# Shaping a minibinder against ribonuclease VapC

A tryptophan, flanked by a tyrosine and a phenylalanine, marks a largely helical patch on the bacterial ribonuclease VapC. This patch is the target of a 79-residue minibinder.

Target sequence: MTVFADSNVLVYAASGRPADAAKAVRARQIVREEKVVISFQVLQEFYANAVHPRKLALTRAQAAAYCRAWLAFPVAPLGAGTFVRTLETAMRYRISHWDAAILAAALESGCRIVYSEDLNHGQDYGGVRVENPFRSS

Starting binder: GGKKMSEEEFAALVDRLFELVRRARGVSAEELRRAEEEIREKIREMLEEYDDEDFDQFVFIFEIAFKQVLRRAEDEEER

Here is the predicted structure of the unmutated complex.
Amino acid sequence: MTVFADSNVLVYAASGRPADAAKAVRARQIVREEKVVISFQVLQEFYANAVHPRKLALTRAQAAAYCRAWLAFPVAPLGAGTFVRTLETAMRYRISHWDAAILAAALESGCRIVYSEDLNHGQDYGGVRVENPFRSS
Amino acid sequence: GGKKMSEEEFAALVDRLFELVRRARGVSAEELRRAEEEIREKIREMLEEYDDEDFDQFVFIFEIAFKQVLRRAEDEEER
């Protein structure tokens, strides 16, 4: 099954923090077993969280290595059309620009599911369904 | 327990890892499946003196990158 992964999935997959242990197991399962698509925005958000001292606190070399691994996934193409779709999506669904950009990238990639902890679980955005893979049962 | 890897040592080993992944392109899916176990053992040998956290991190990074090469080879052979 092909899924679009929001940055928090990649952050959990790379986390060694004890508090993240259960979510890290699930996130690692997703990136190992699913056909994953990401975007440039997802990579940038991952890197910022990866090096952040209060989040993953990885070295630049470690964060870059994870990003090189994530680049093995298809990266959603970006262009003026994607940006227009982002604007339209944000207006239509009354969501932030950044959330709309994630959904627009998923739509451009032909994904029907976005895995994210931060977007509204179960919400459909014009043919893309958001699922929080970290919910218990 | 093992020694902690310096950032410079880490970067050098990551480059070697991704060179192995790059060379895997164009190899048949069957050959890639056999090679995966051999490469894991090489990673173990390269990292024998370092702690388990460094080893686990490299194995995970390798798995993600290598699985995409394998998946592409399998898709091409299905055609």

All structures and binding outcomes here are computed, not measured.

Initially, the binder's third helix lays Phe60, Ile61 and Ile64 across the surface around target Tyr66, Trp70 and Phe73, while its first helix rests near target Ala65 and Arg68. Each step changes the baseline, the best binder so far.

## Step 1. Q57R/Q68S

Would swapping the baseline for Q57R/Q68S improve predicted binding?

Result: No, it's a lateral move. Binder Arg57 keeps glutamine's hydrogen bond to target Tyr66 and also reaches Gln62, while the shorter binder Ser68 loses target Phe73. Gain and loss may cancel.

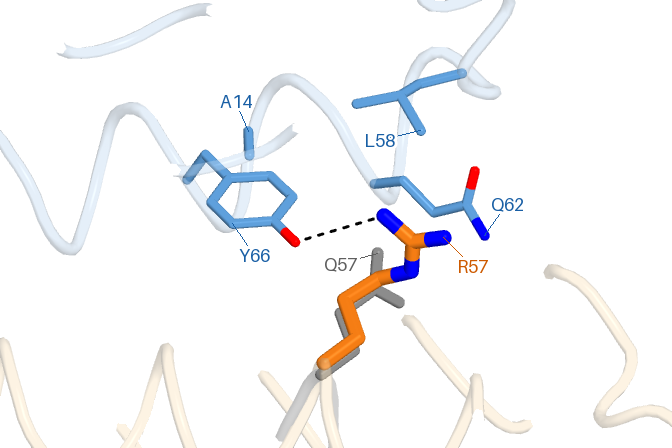
Q57R, with the old side chain gray, the new one orange, and target residues including Gln62 and Tyr66 blue. Each close-up shows one of several predicted models, with close polar atoms joined by dashes; the discussion ignores those that don't recur across predictions.

## Step 2. E41R

Is E41R predicted to bind worse than the baseline?

Result: No, they're comparable. This charge reversal lies on the binder's second helix, where neither side chain makes lasting contact with VapC.

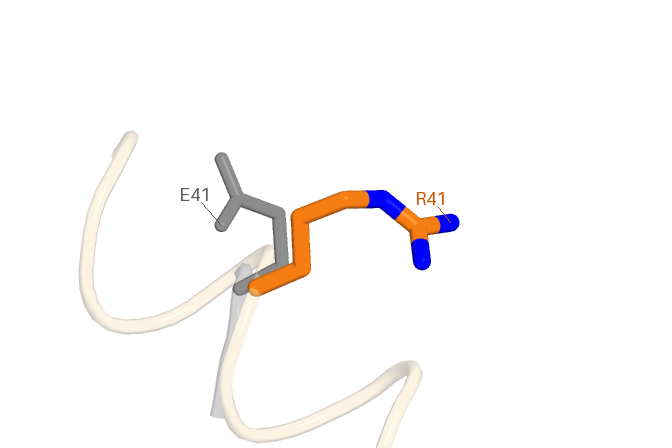
E41R, with no target residue close enough to draw.

## Step 3. Q57M

Is Q57M a predicted improvement over the baseline?

Result: Yes, and it becomes the new baseline. Binder Met57 gives up the hydrogen bond to target Tyr66 but lies against both that ring and Gln62. Binder Ile61 also gains target Ala69. A flexible, nonpolar side chain seems to suit this spot better than an amide.

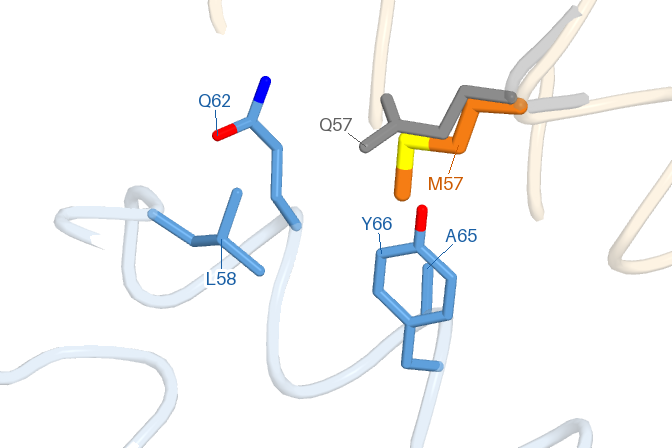
Q57M beside target Leu58, Gln62, Ala65 and Tyr66.

## Step 4. E63G/R71F

Does E63G/R71F raise, lower or preserve predicted binding?

Result: It lowers it. Binder Gly63 loses glutamate's salt bridge to target Arg32, and binder Phe60 also leaves that arginine. Binder Phe71 still meets target Lys35. The lost charge pair is a plausible cause, though neither change is tested alone.

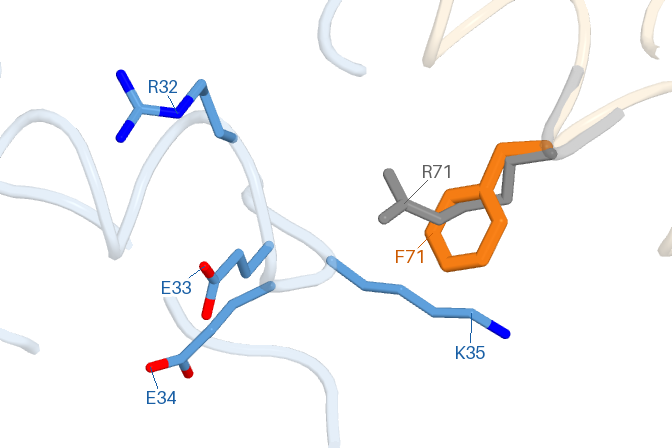
R71F near target Arg32, Glu33, Glu34 and Lys35.

## Step 5. D15S/I61P

Would adopting D15S/I61P improve modelled binding?

Result: No, it's a large setback. Binder Ser15 loses aspartate's salt bridge to target Arg68. Binder Pro61 keeps target Tyr66 but loses Ala65 and Ala69. Proline also lacks the backbone NH that helical hydrogen bonding needs, so both changes may hurt.

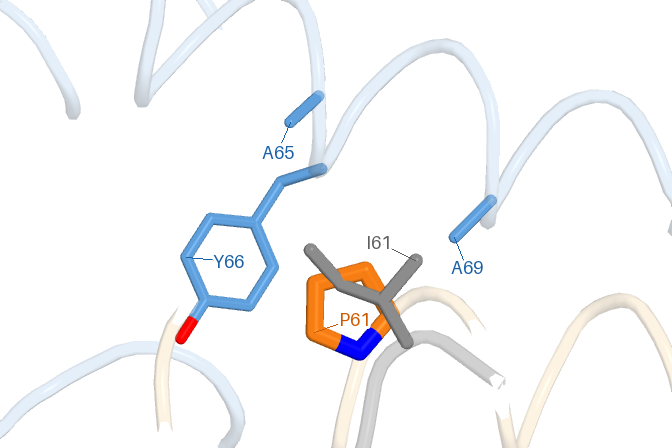
I61P beside target Ala65, Tyr66 and Ala69.

## Step 6. I61P/Q68Y

Is I61P/Q68Y expected to bind worse than the baseline?

Result: Yes, far worse. Binder Tyr68 adds contact with target Pro74 and a hydrogen bond to the Val36 backbone, but binder Phe60 loses target Trp70, and binder Ile64 loses target Ala69. Both proline variants fare badly, suggesting a disturbed third helix.

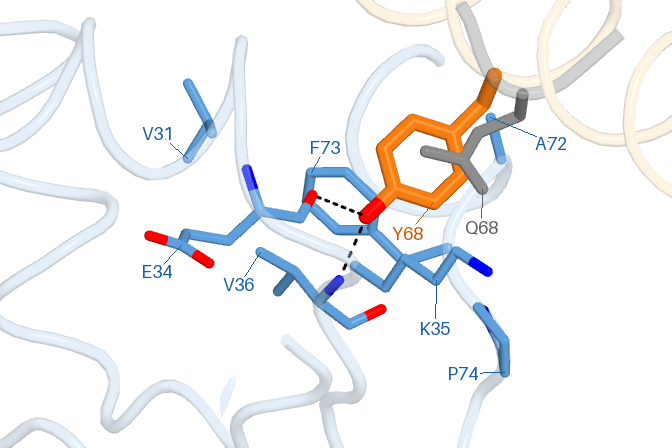
Q68Y among target residues including Val36, Ala72, Phe73 and Pro74.

## Step 7. Q68N

Is Q68N an improvement in computed binding?

Result: No, it's on par. The binder's shorter amide keeps target Ala72 and lets go of Phe73, so that particular contact appears dispensable.

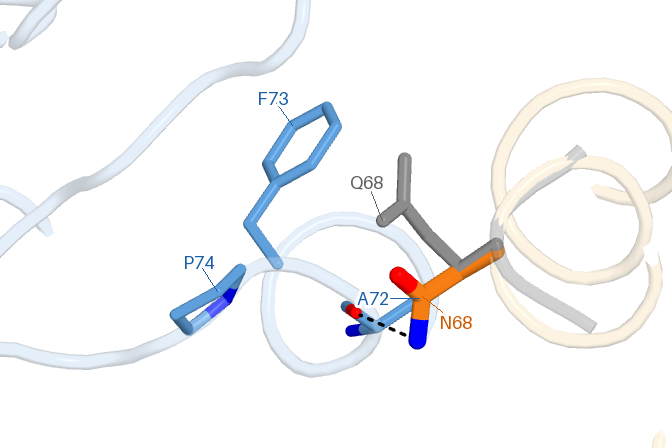
Q68N near target Ala72, Phe73 and Pro74.

## Step 8. Q68L

Consider Q68L. Does predicted binding rise, fall or hold?

Result: It falls. Binder Leu68 keeps target Ala72 and loses Phe73, just as asparagine does, so that loss is an unlikely explanation. Binder Ile61 also slips off target Ala69. Binder position 68 may prefer a polar side chain.

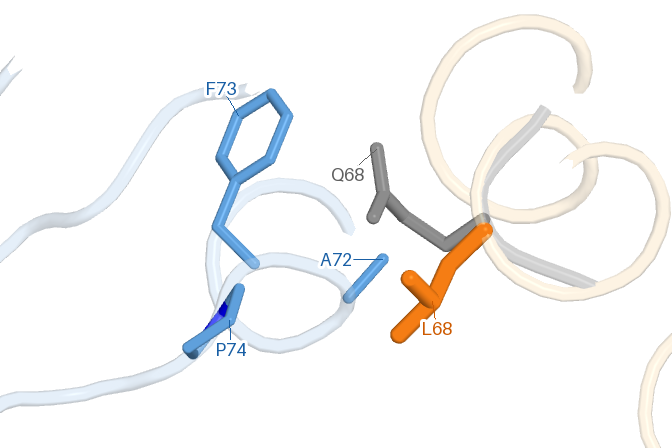
Q68L near target Ala72, Phe73 and Pro74.

## Step 9. I61L/I64F

Would switching to I61L/I64F improve predicted binding?

Result: No, it's a setback. Binder Leu61 loses target Ala69, and binder Phe64 loses target Arg32 while retaining Val31, Ala69, Trp70 and Phe73. The larger ring may fit awkwardly, but the two effects cannot be separated here.

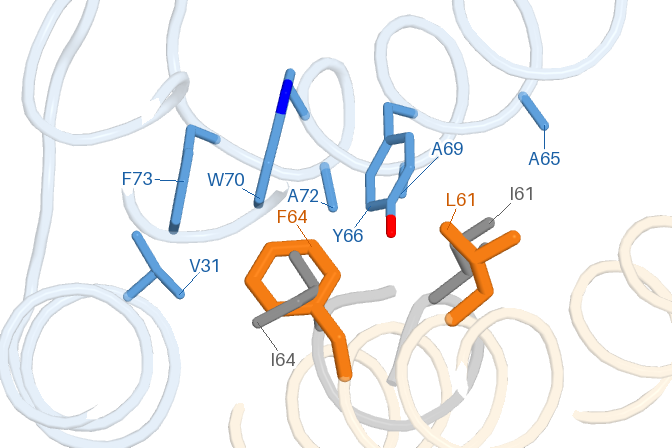
I61L/I64F facing target residues including Val31, Tyr66, Ala69, Trp70 and Phe73.

## Step 10. M57G

Is M57G modelled as a weaker binder than the baseline?

Result: Yes, much weaker. Without a side chain, binder position 57 loses target Gln62 and only grazes Tyr66. This supports a packing role for methionine, although glycine may also loosen the helix.

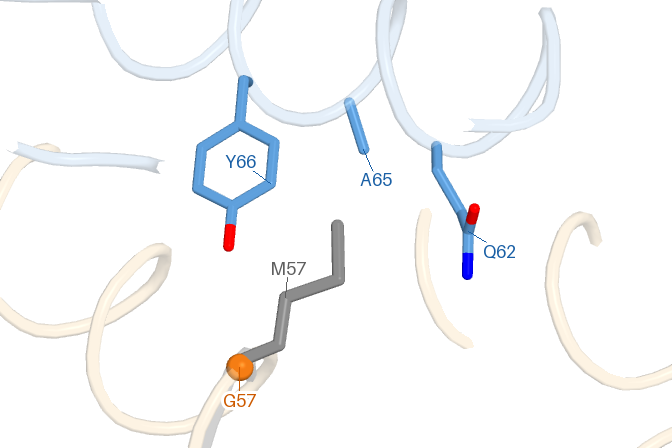
M57G beside target Gln62, Ala65 and Tyr66.

## Step 11. F60Y/A65S

Is F60Y/A65S a predicted improvement?

Result: No, it's a step backward. Binder Tyr60 gains a hydrogen bond to the target Ala13 backbone but loses Val31, Arg32 and Trp70. Binder Ser65, like the alanine it replaces, only brushes VapC. The new bond probably fails to repay the lost packing, though serine may contribute too.

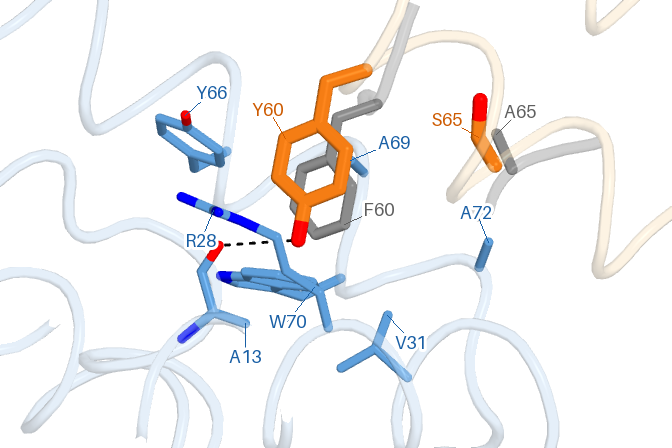
F60Y/A65S with target residues including Ala13, Arg28, Val31, Tyr66 and Trp70.

## Step 12. I61L/K67G

Does I61L/K67G raise, lower or preserve computed binding?

Result: It raises it, and both changes join Q57M in the baseline. Binder Leu61 covers target Ala65, Tyr66 and Ala69, as isoleucine does, while binder Gly67 drops lysine's hydrogen bond to the target Arg32 backbone. These contacts don't explain the gain, and neither change can take sole credit. Leucine's acceptance here does point toward I64F as the problem in step 9.

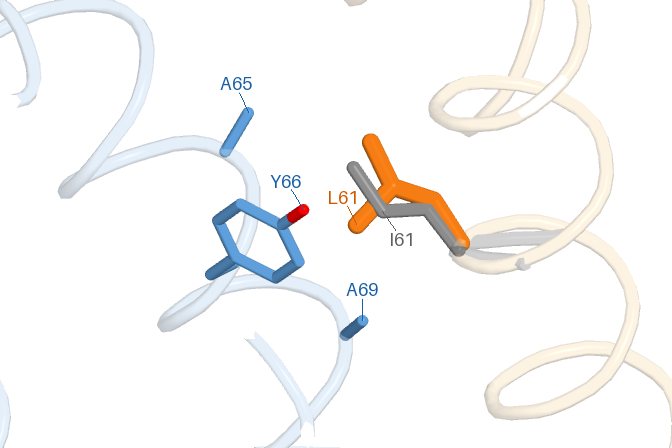
I61L beside target Ala65, Tyr66 and Ala69.

## Step 13. A24T/F58L

Would replacing the baseline with A24T/F58L improve predicted binding?

Result: No, it's a setback. Neither binder position steadily touches VapC, before or after. The cost might lie in the binder's own packing.

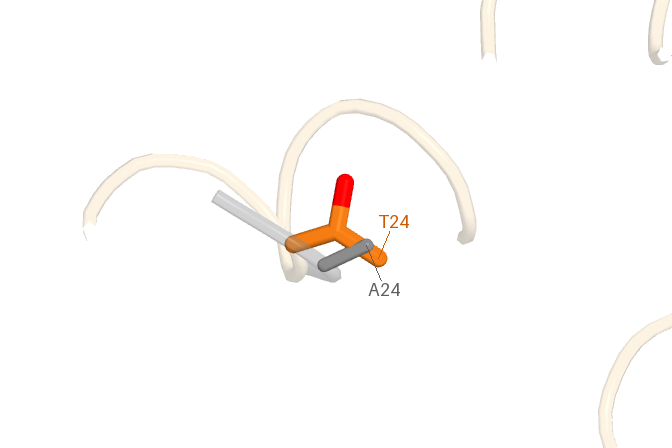
A24T, with no target residue close enough to draw.

## Step 14. L70I/E76A

Is L70I/E76A expected to bind worse than the baseline?

Result: Yes, far worse. Neither position holds a target contact in either version. Elsewhere, binder Phe10 loses target Ala61, and binder Asp54 gains a hydrogen bond to target Gln62. These shifts don't explain so large a drop.

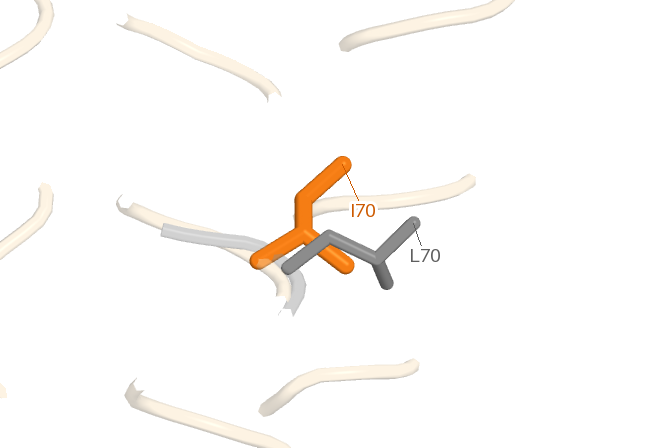
L70I, with no target residue near enough to show.

## Step 15. E8A/A65V

Is E8A/A65V an improvement in modelled binding?

Result: No, it's a long step backward. Binder position 8 stays off the interface. Binder Val65 presses on target Ala69, where alanine only skims target Ala72, and binder Ile64 loses its own hold on Ala69. The branched valine may crowd its neighbor, though it is not tested alone.

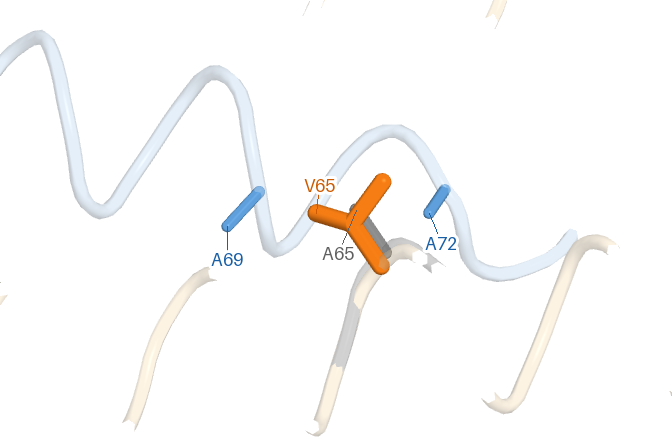
A65V near target Ala69 and Ala72.

## Step 16. M57Q/R71Q

Consider M57Q/R71Q. Does predicted binding rise, fall or hold?

Result: It falls. Binder Gln57 keeps target Tyr66 but loses Gln62, and binder Leu61 loses target Ala69. Binder Gln71 still meets target Lys35. This mirrors step 3, making the loss of methionine the likelier cause.

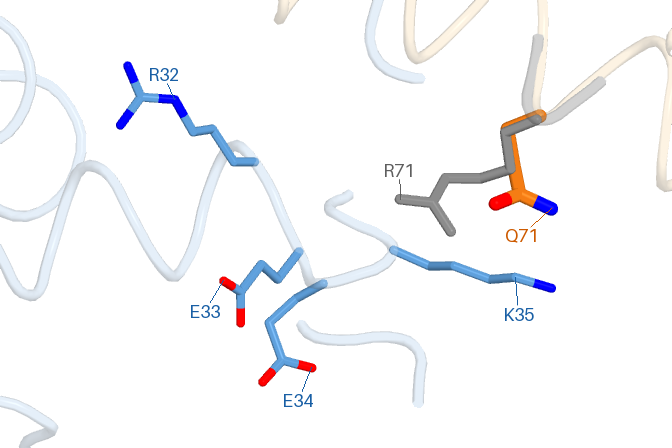
R71Q near target Arg32, Glu33, Glu34 and Lys35.

## Step 17. R79Q

Would adopting R79Q improve predicted binding?

Result: No, it's a lateral move. The binder's last residue forms no lasting contact with VapC as either arginine or glutamine.

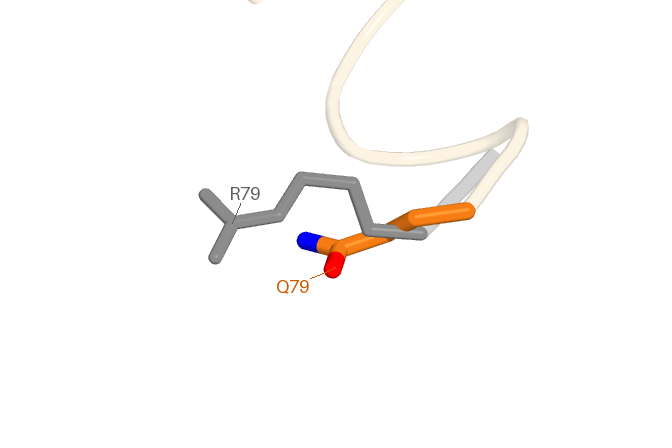
R79Q, with no target residue close enough to draw.

## What VapC wants from a binder

The best design is Q57M/I61L/K67G, from step 12. It is predicted to bind far better than the start, with a confidently modelled interface.

Final binder: GGKKMSEEEFAALVDRLFELVRRARGVSAEELRRAEEEIREKIREMLEEYDDEDFDMFVFLFEIAFGQVLRRAEDEEER

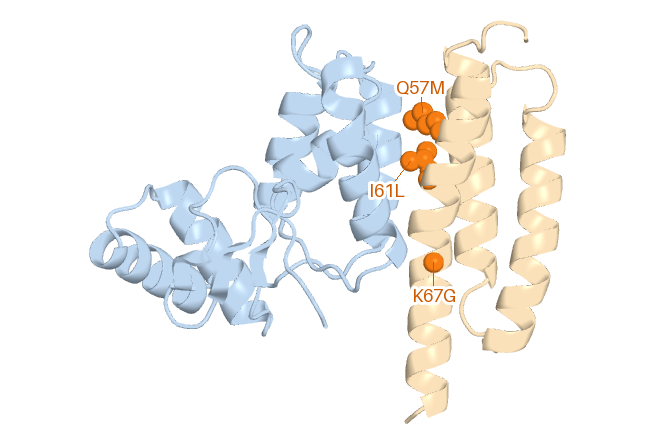
The final complex, with VapC pale blue, the binder pale orange, and side chains that differ from the start as orange spheres.

The predictions favor a nonpolar face on the binder's third helix. Binder Met57 lies on target Gln62 and Tyr66, and its introduction is the only gain traced to a single change. Binder Phe60 spreads an aromatic ring across target Val31, Tyr66 and Trp70. The binder's aliphatic Leu61 and Ile64 together cover target Ala65, Ala69, Trp70 and Phe73. First-helix Phe10, Val14 and Phe18 extend the binder's contact surface, though they are never varied.

Around this core, the favored designs keep two salt bridges, binder Asp15 to target Arg68 and binder Glu63 to target Arg32. Binder position 68 accepts glutamine or asparagine, and position 67 needs no side-chain contact.

In the binder, the predictions argue against glycine at 57 and leucine at 68. Less directly, paired changes warn against proline at 61, tyrosine at 60, extra bulk at 64 or 65, and removing either salt bridge. Positions away from the interface also deserve care, since changing them can sharply weaken predicted binding.